The starting design was a 63-residue minibinder that lay against its target, an Immunity MXAN-0049 protein domain-containing protein from Cystobacterineae, mainly through its first helix and third strand. All structures and binding outcomes here come from computation, not measurement.

Target: MGFWMIGDRNDGAVLDAYPLNGPEGWRYLESHRLASEFPTGVAMKFSPSFPEQRKVYDFVTNTLNIRVVSKHVRRIVLELAPDDVEFLPVTLMDHQGGVASREHFIMNVLARRDVIDLERADVRMGAILKTEIDRVRNLVLKGDLEPGGPKVFRPLHLRVGTMIDETIHAAFSGAGLTGCKFFPANGWNGKRN

Starting binder: MMTEAEEEILEALLEYYEDDDDDDEVVTIFINGHPHFQNYNDGRAYYRDFKFDGIRIRVEIRR

Predicted structure:
Amino acid sequence: MGFWMIGDRNDGAVLDAYPLNGPEGWRYLESHRLASEFPTGVAMKFSPSFPEQRKVYDFVTNTLNIRVVSKHVRRIVLELAPDDVEFLPVTLMDHQGGVASREHFIMNVLARRDVIDLERADVRMGAILKTEIDRVRNLVLKGDLEPGGPKVFRPLHLRVGTMIDETIHAAFSGAGLTGCKFFPANGWNGKRN
Amino acid sequence: MMTEAEEEILEALLEYYEDDDDDDEVVTIFINGHPHFQNYNDGRAYYRDFKFDGIRIRVEIRR
Repeated sequence: MGFWMIGDRNDGAVLDAYPLNGPEGWRYLESHRLASEFPTGVAMKFSPSFPEQRKVYDFVTNTLNIRVVSKHVRRIVLELAPDDVEFLPVTLMDHQGGVASREHFIMNVLARRDVIDLERADVRMGAILKTEIDRVRNLVLKGDLEPGGPKVFRPLHLRVGTMIDETIHAAFSGAGLTGCKFFPANGWNGKRN
Repeated sequence: MMTEAEEEILEALLEYYEDDDDDDEVVTIFINGHPHFQNYNDGRAYYRDFKFDGIRIRVEIRR
């Protein structure tokens, strides 16, 4: 059984701010349900720091450690793993304040799974959140992982990352989605490109 | 003016990233939305956003 890291660093439009009227940013990383407090009409604007990056991909790159995804990603995930995530609608606004997309969502990953072998992995744990990984040099997965369970999840100890199983990986790859790369999680060196 | 707890967090973060032999570069540390320690750079930083003991923290890091 193999898991894959989602890489969404790309040359498209960049998001660098959480929605203004939504939950505080740290809450998007805690695997809590947010839909009941997420307002309607939420917008996210392209970063003015990257004015030449305007392409809108199925995975929208950002500085926020969140997945902002198209309706095409949402359809696949809802069919295969509806309980692992929730989707919070957002309107993407371009640098000039025009609408770039009304068909994108924050994919809030609700599932957590304990898959990292912290004794064997080459990682540096955080200074304040000491049970969270701050830097991955070489990720090692546990050898005795149970089949089944969540297909899209935030690994325990690595809340800034998103892992997918082979079923989701195959579906994403077969759909020709843009703005993403997938890296084998076992042996991952922390690069997101 | 920071509380003692906030100062301890800031000191721990600064020491942690000073001892880092990777090529990480701290751009800014925010404690409850207020910037502390700011380094100039012109690239994309990634954020570490979390809450600890009621204190909101963001570390902006270039990797």

The helix rested on the target's Arg124 to Ile128 and on Asp134. The strand ran past the target's Thr63 to Asn65 and on to Trp26 and Leu129, while an acidic binder loop faced Arg124 and Arg135. Each mutant was compared with its parent, the best design up to that point.

## D24L, R44A, A45S

The binder's Asp24 formed a salt bridge with the target's Arg135 but sat near Asp134. Arg44 lay on the target's Phe50 and Thr63 and hydrogen-bonded to Thr61, while Ala45 grazed Thr63. Predicted binding was essentially unchanged. Leu24 rested on Arg135 and Ala44 kept only Phe50. Lost polar contacts may have been offset by relief of like-charge repulsion.

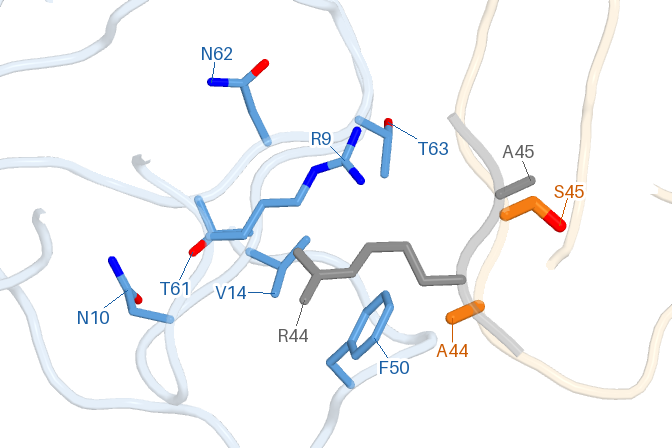
R44A and A45S near the target's Arg9, Phe50 and Thr63, with old side chains gray, new ones orange and target residues blue. In every panel, a dashed line is a polar contact in that particular model; the description keeps to bonds found in a majority of the models.

## Y47K

Binder Tyr47 packed against the target's Thr63 and Leu64, and its backbone hydrogen-bonded to Thr63 and Asn65. The mutation was predicted to strengthen binding, and this mutant became the parent. Lys47 kept those backbone bonds and the Leu64 contact, and reached the backbone of the target's Asp16. A flexible side chain with a polar tip may suit this spot better than a rigid ring.

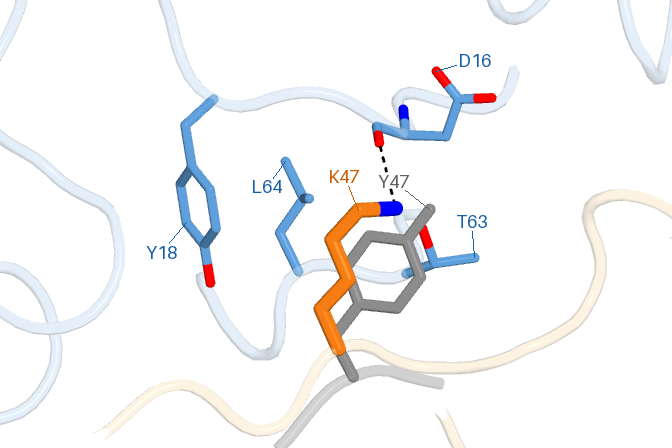
Y47K with the target's Asp16, Tyr18, Thr63 and Leu64.

## Y16W, D49N, I57S

Binder Tyr16 lay along the target's Arg124 to Ala127, hydrogen-bonding to Asp134 and the Met125 backbone. Asp49 sat against the target's Gly25 and Trp26, and Ile57 brushed Ile128. The mutant ranked far worse, and no reliable complex was predicted. Tryptophan may not fit the tyrosine's site, but any of the mutations could have been responsible.

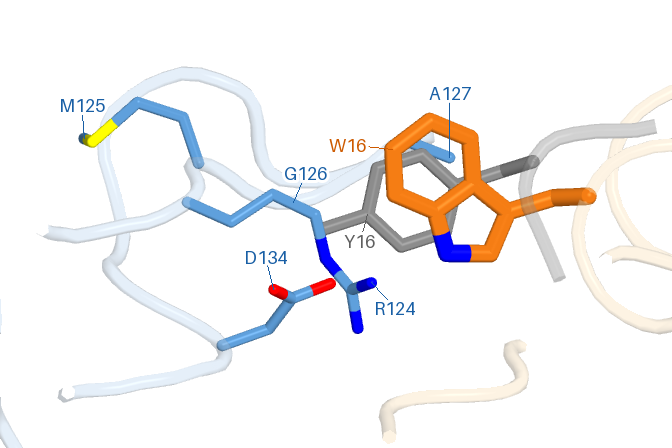
Y16W beside the target's Arg124 to Ala127 and Asp134.

## G43S

Gly43, in a binder loop, only skimmed the target's Ser49, Phe50 and Thr63. Serine made no real difference to predicted binding. It hydrogen-bonded to Ser49, while binder Lys47 traded its bond to Asp16 for one to Thr63, suggesting that the lysine did not depend on one particular partner.

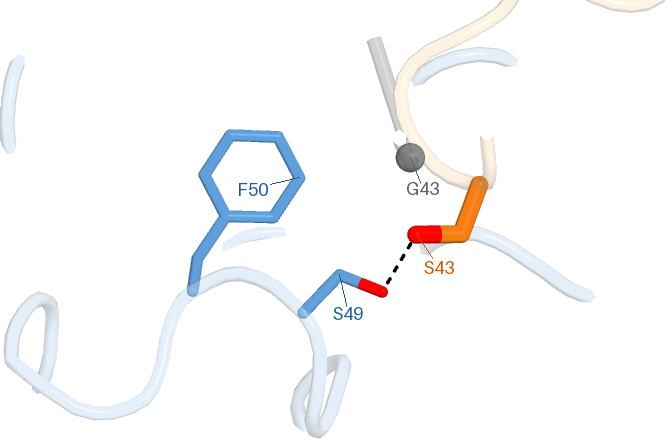
G43S next to the target's Ser49 and Phe50.

## I9L

From the binder's helix, Ile9 leaned on the target's Ile128. The mutant ranked level with the parent. Leu9 made the same contact, so either aliphatic shape apparently served.

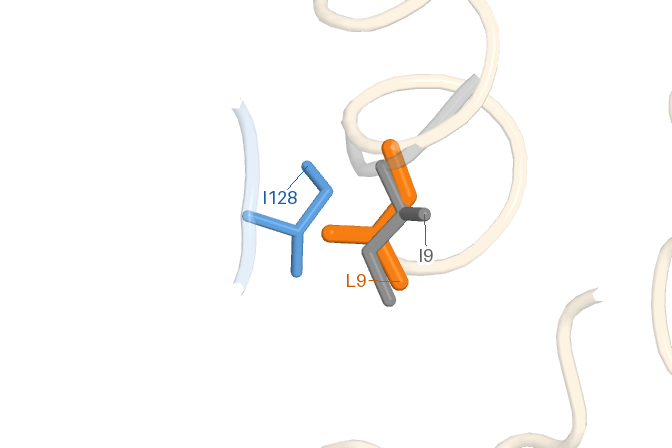
I9L against the target's Ile128.

## D20G, Y46I, R48N

In the parent, Asp20 had no lasting target contact. Tyr46 packed on the target's Arg9 and Thr63 and hydrogen-bonded to Arg9, and Arg48 formed a salt bridge with Asp134. Predicted binding was improved, and all three mutations were carried forward.

Ile46 kept the Thr63 contact, Asn48 hydrogen-bonded to the target's Asn65, and Gly20 grazed Arg124. The backbone of binder Asp49 also regained a bond to the target's Arg159. Smaller side chains may have let the strand settle, though no single mutation can be credited.

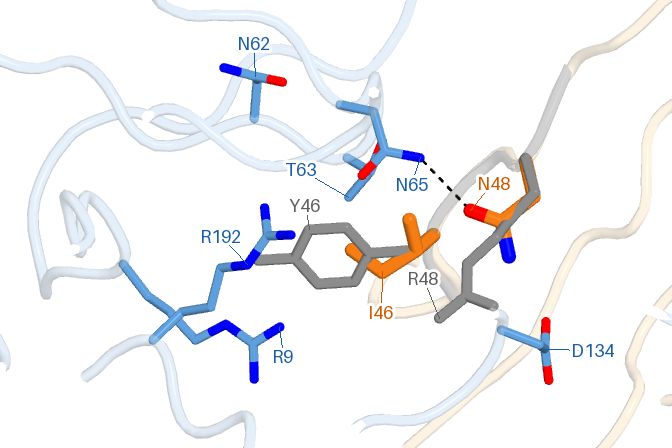
Y46I and R48N near the target's Arg9, Thr63, Asn65 and Asp134.

## Y16F, G43A, I57F

Binder Tyr16 still bonded to the target's Met125 and Asp134, whereas Gly43 and Ile57 made only glancing contacts. This combination underperformed in silico. Phe16 kept most of the packing but none of the hydrogen bonds, Ala43 met the target's Phe50, and Phe57 found no stable partner. The missing hydroxyl is a plausible cause, although it was not tested alone.

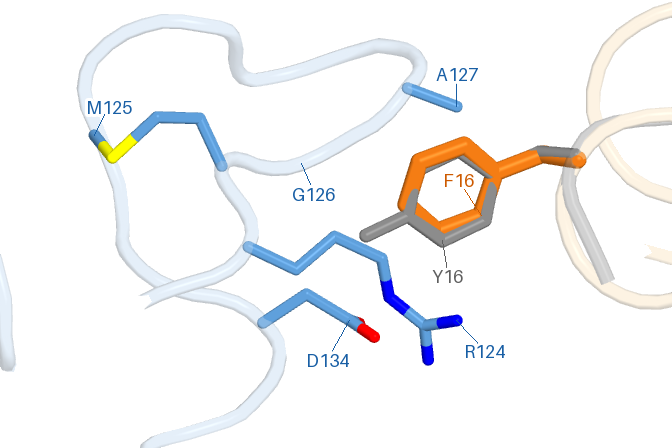
Y16F with the target's Arg124 to Ala127 and Asp134.

## K51V

Lys51, on the binder's third strand, lay against the target's Trp26. With valine, predicted binding stayed about the same. Val51 covered the same ring, so nonpolar contact probably mattered more than charge.

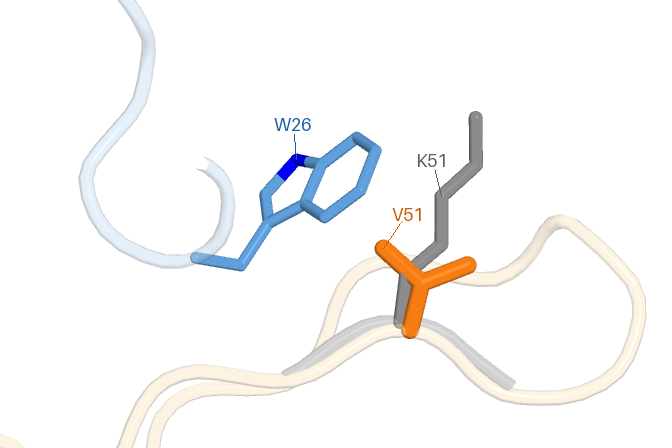
K51V against the target's Trp26.

## D21W

Asp21, in the binder's acidic loop, made only slight contact with the target's Arg124 and Arg135. Tryptophan was predicted to weaken binding. It spread across Val123, Arg124, Arg135 and Arg137, while binder Tyr16 lost its packing on Met125. The extra contact may not have paid for disturbing the tyrosine and removing a negative charge near the arginines.

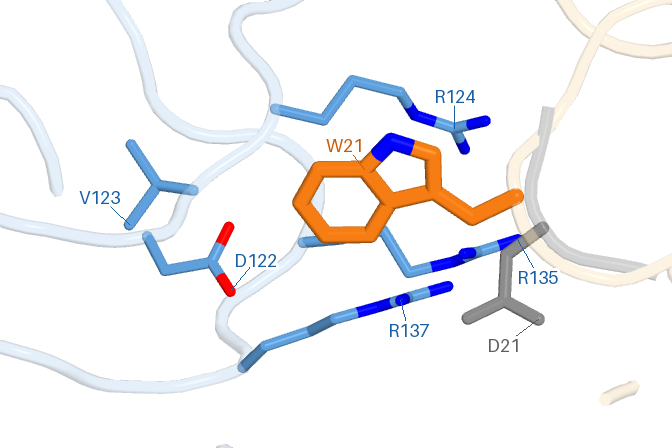
D21W among the target's Val123, Arg124, Arg135 and Arg137.

## P35K, K51V, I61V

Of these binder residues, only Lys51 consistently touched the target, at Trp26. The mutant ranked alongside the parent. Val51 again rested on Trp26, and Lys35 and Val61 stayed out of the interface, which probably explains their tolerance.

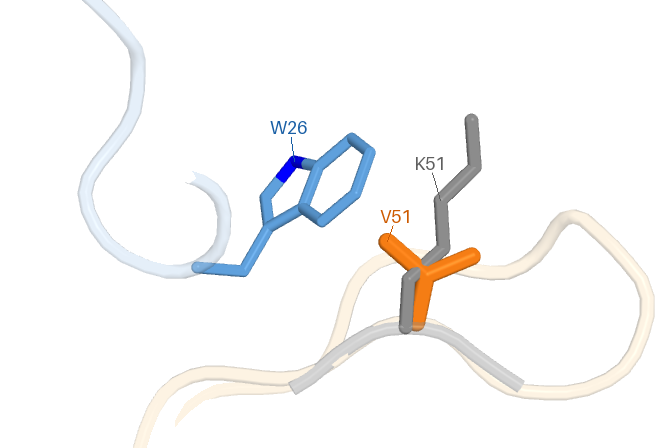
K51V beside the target's Trp26.

## G43R, D49M, F50K

Binder Gly43 sat at the edge of the interface, Asp49 met the target's Gly25, Trp26 and Arg159, and Phe50 packed on Ile128 and Leu129. Predicted binding was sharply reduced, leaving no trustworthy pose. A charged lysine would be a poor partner for that hydrophobic pair, but the other mutations may also have contributed.

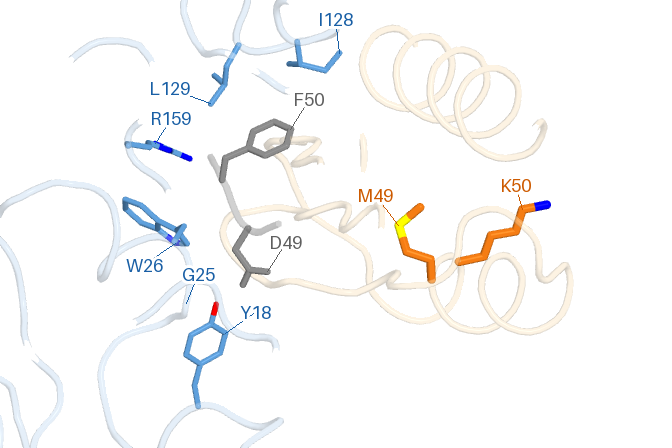
D49M and F50K, overlaid on the parent's pose, near the target's Trp26, Ile128, Leu129 and Arg159.

## R44L

By now, binder Arg44 contacted only the target's Phe50. Leucine left predicted binding about where it was. It packed on both Phe50 and Thr63, and together with the earlier alanine it suggested that this position did not need a charge.

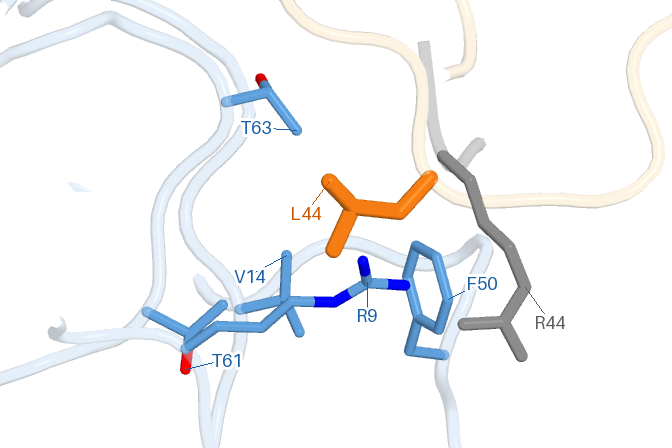
R44L near the target's Phe50, Thr61 and Thr63.

## L13A, D24E, D49N

Binder Leu13 packed on the target's Ile128, Asp24 paired with Arg135, and Asp49 lay by Gly25 and Trp26. The mutant ranked much worse. Glu24 bridged to Arg124 and Arg135, and Asn49 kept the old contacts and added a bond to the target's Tyr18. Ala13, however, hardly reached Ile128, and binder Tyr16 slipped off Met125 and Gly126. A loosened helix could explain the result, as could the lost charge at position 49.

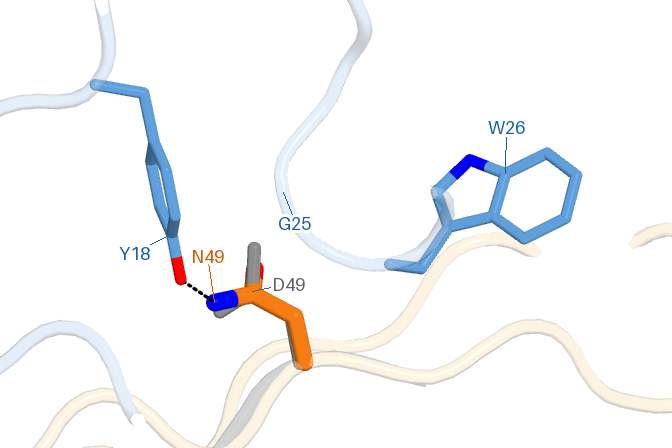
D49N with the target's Tyr18, Gly25 and Trp26.

## D49I, K51Y, F52W

Binder Asp49 and Lys51 both touched the target's Trp26, and Phe52 lay on Ile128 and Leu129. The mutant underperformed badly in silico, and its position on the target could not be modelled with confidence. Bulkier side chains may have crowded the strand, and the aspartate's charge was again missing.

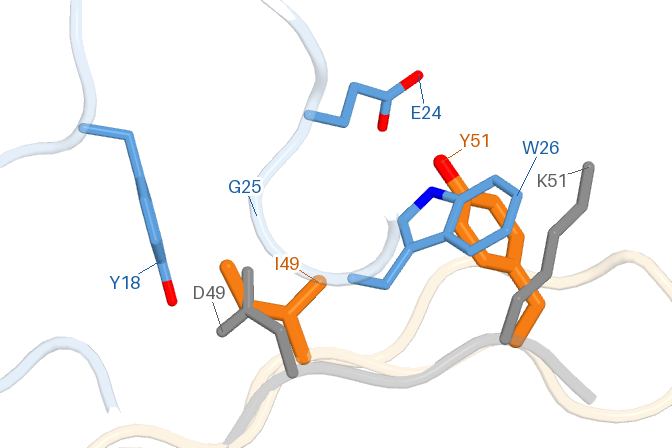
D49I and K51Y, superimposed on the parent's pose, near the target's Tyr18, Glu24, Gly25 and Trp26.

## Y17I

Binder Tyr17 packed against the target's Asp134 and hydrogen-bonded to it. Predicted binding was reduced. Ile17 made no lasting contact, and neighboring Tyr16 lost its packing on the target's Met125. Isoleucine presumably lacked both the reach and the hydroxyl needed to hold Asp134.

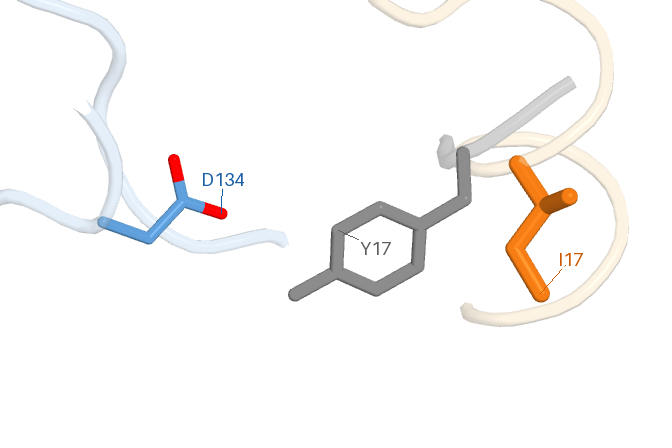
Y17I beside the target's Asp134.

## A12E, Y17A, F50A

Binder Ala12 skimmed the target's Ala127 and Ile128, Tyr17 held Asp134, and Phe50 covered Ile128 and Leu129. These mutations were predicted to weaken binding greatly, and no dependable pose emerged. Removing both rings while placing a charge beside a hydrophobic patch probably damaged both the helix and strand contacts, though the effects cannot be separated.

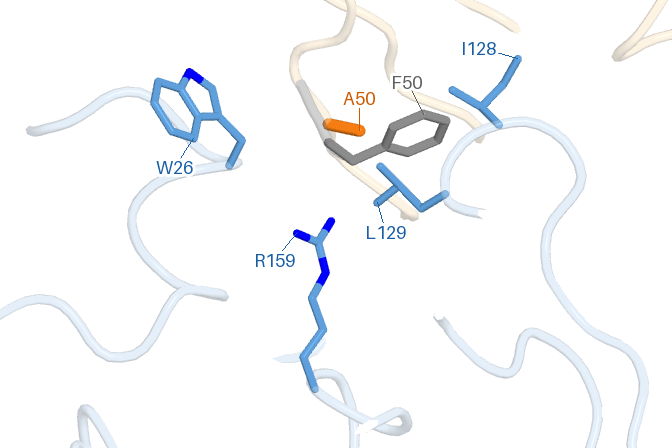
F50A near the target's Trp26, Ile128, Leu129 and Arg159.

## The final design

The best design carried D20G, Y46I, Y47K and R48N. It ranked far better than the start, with a confidently predicted interface.

Final binder: MMTEAEEEILEALLEYYEDGDDDDEVVTIFINGHPHFQNYNDGRAIKNDFKFDGIRIRVEIRR

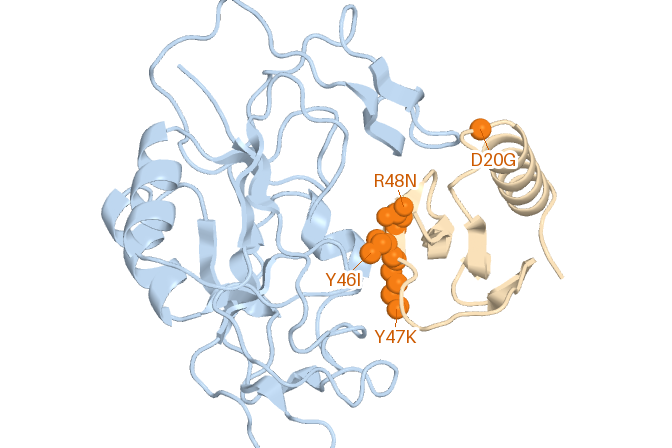
The final complex, with the target pale blue, the binder pale orange and side chains that differ from the start shown as orange spheres.

## What the predictions favor

The predictions favor hydrophobic cover for the target's Ile128 and Leu129, supplied by binder Ile9 (or leucine), Leu13, Phe50 and Phe52. They also favor tyrosines at binder positions 16 and 17, combining ring packing with hydrogen bonds to the target's Asp134. Only Tyr17 was tested alone.

Along the binder's third strand, they favor Lys47, with its backbone bonded to the target's Thr63 and Asn65, and the compact Ile46 and Asn48, which arrived together with Gly20. Asp49 is best kept, since every mutant lacking it ranked far worse, although each carried other mutations. Binder positions 43, 44 and 51 tolerated modest substitutions.

The changes to avoid are shrinking or charging the hydrophobic cover, replacing either helix tyrosine, and putting a bulky ring at position 21 of the acidic loop. Extra contacts alone did not ensure better predicted binding.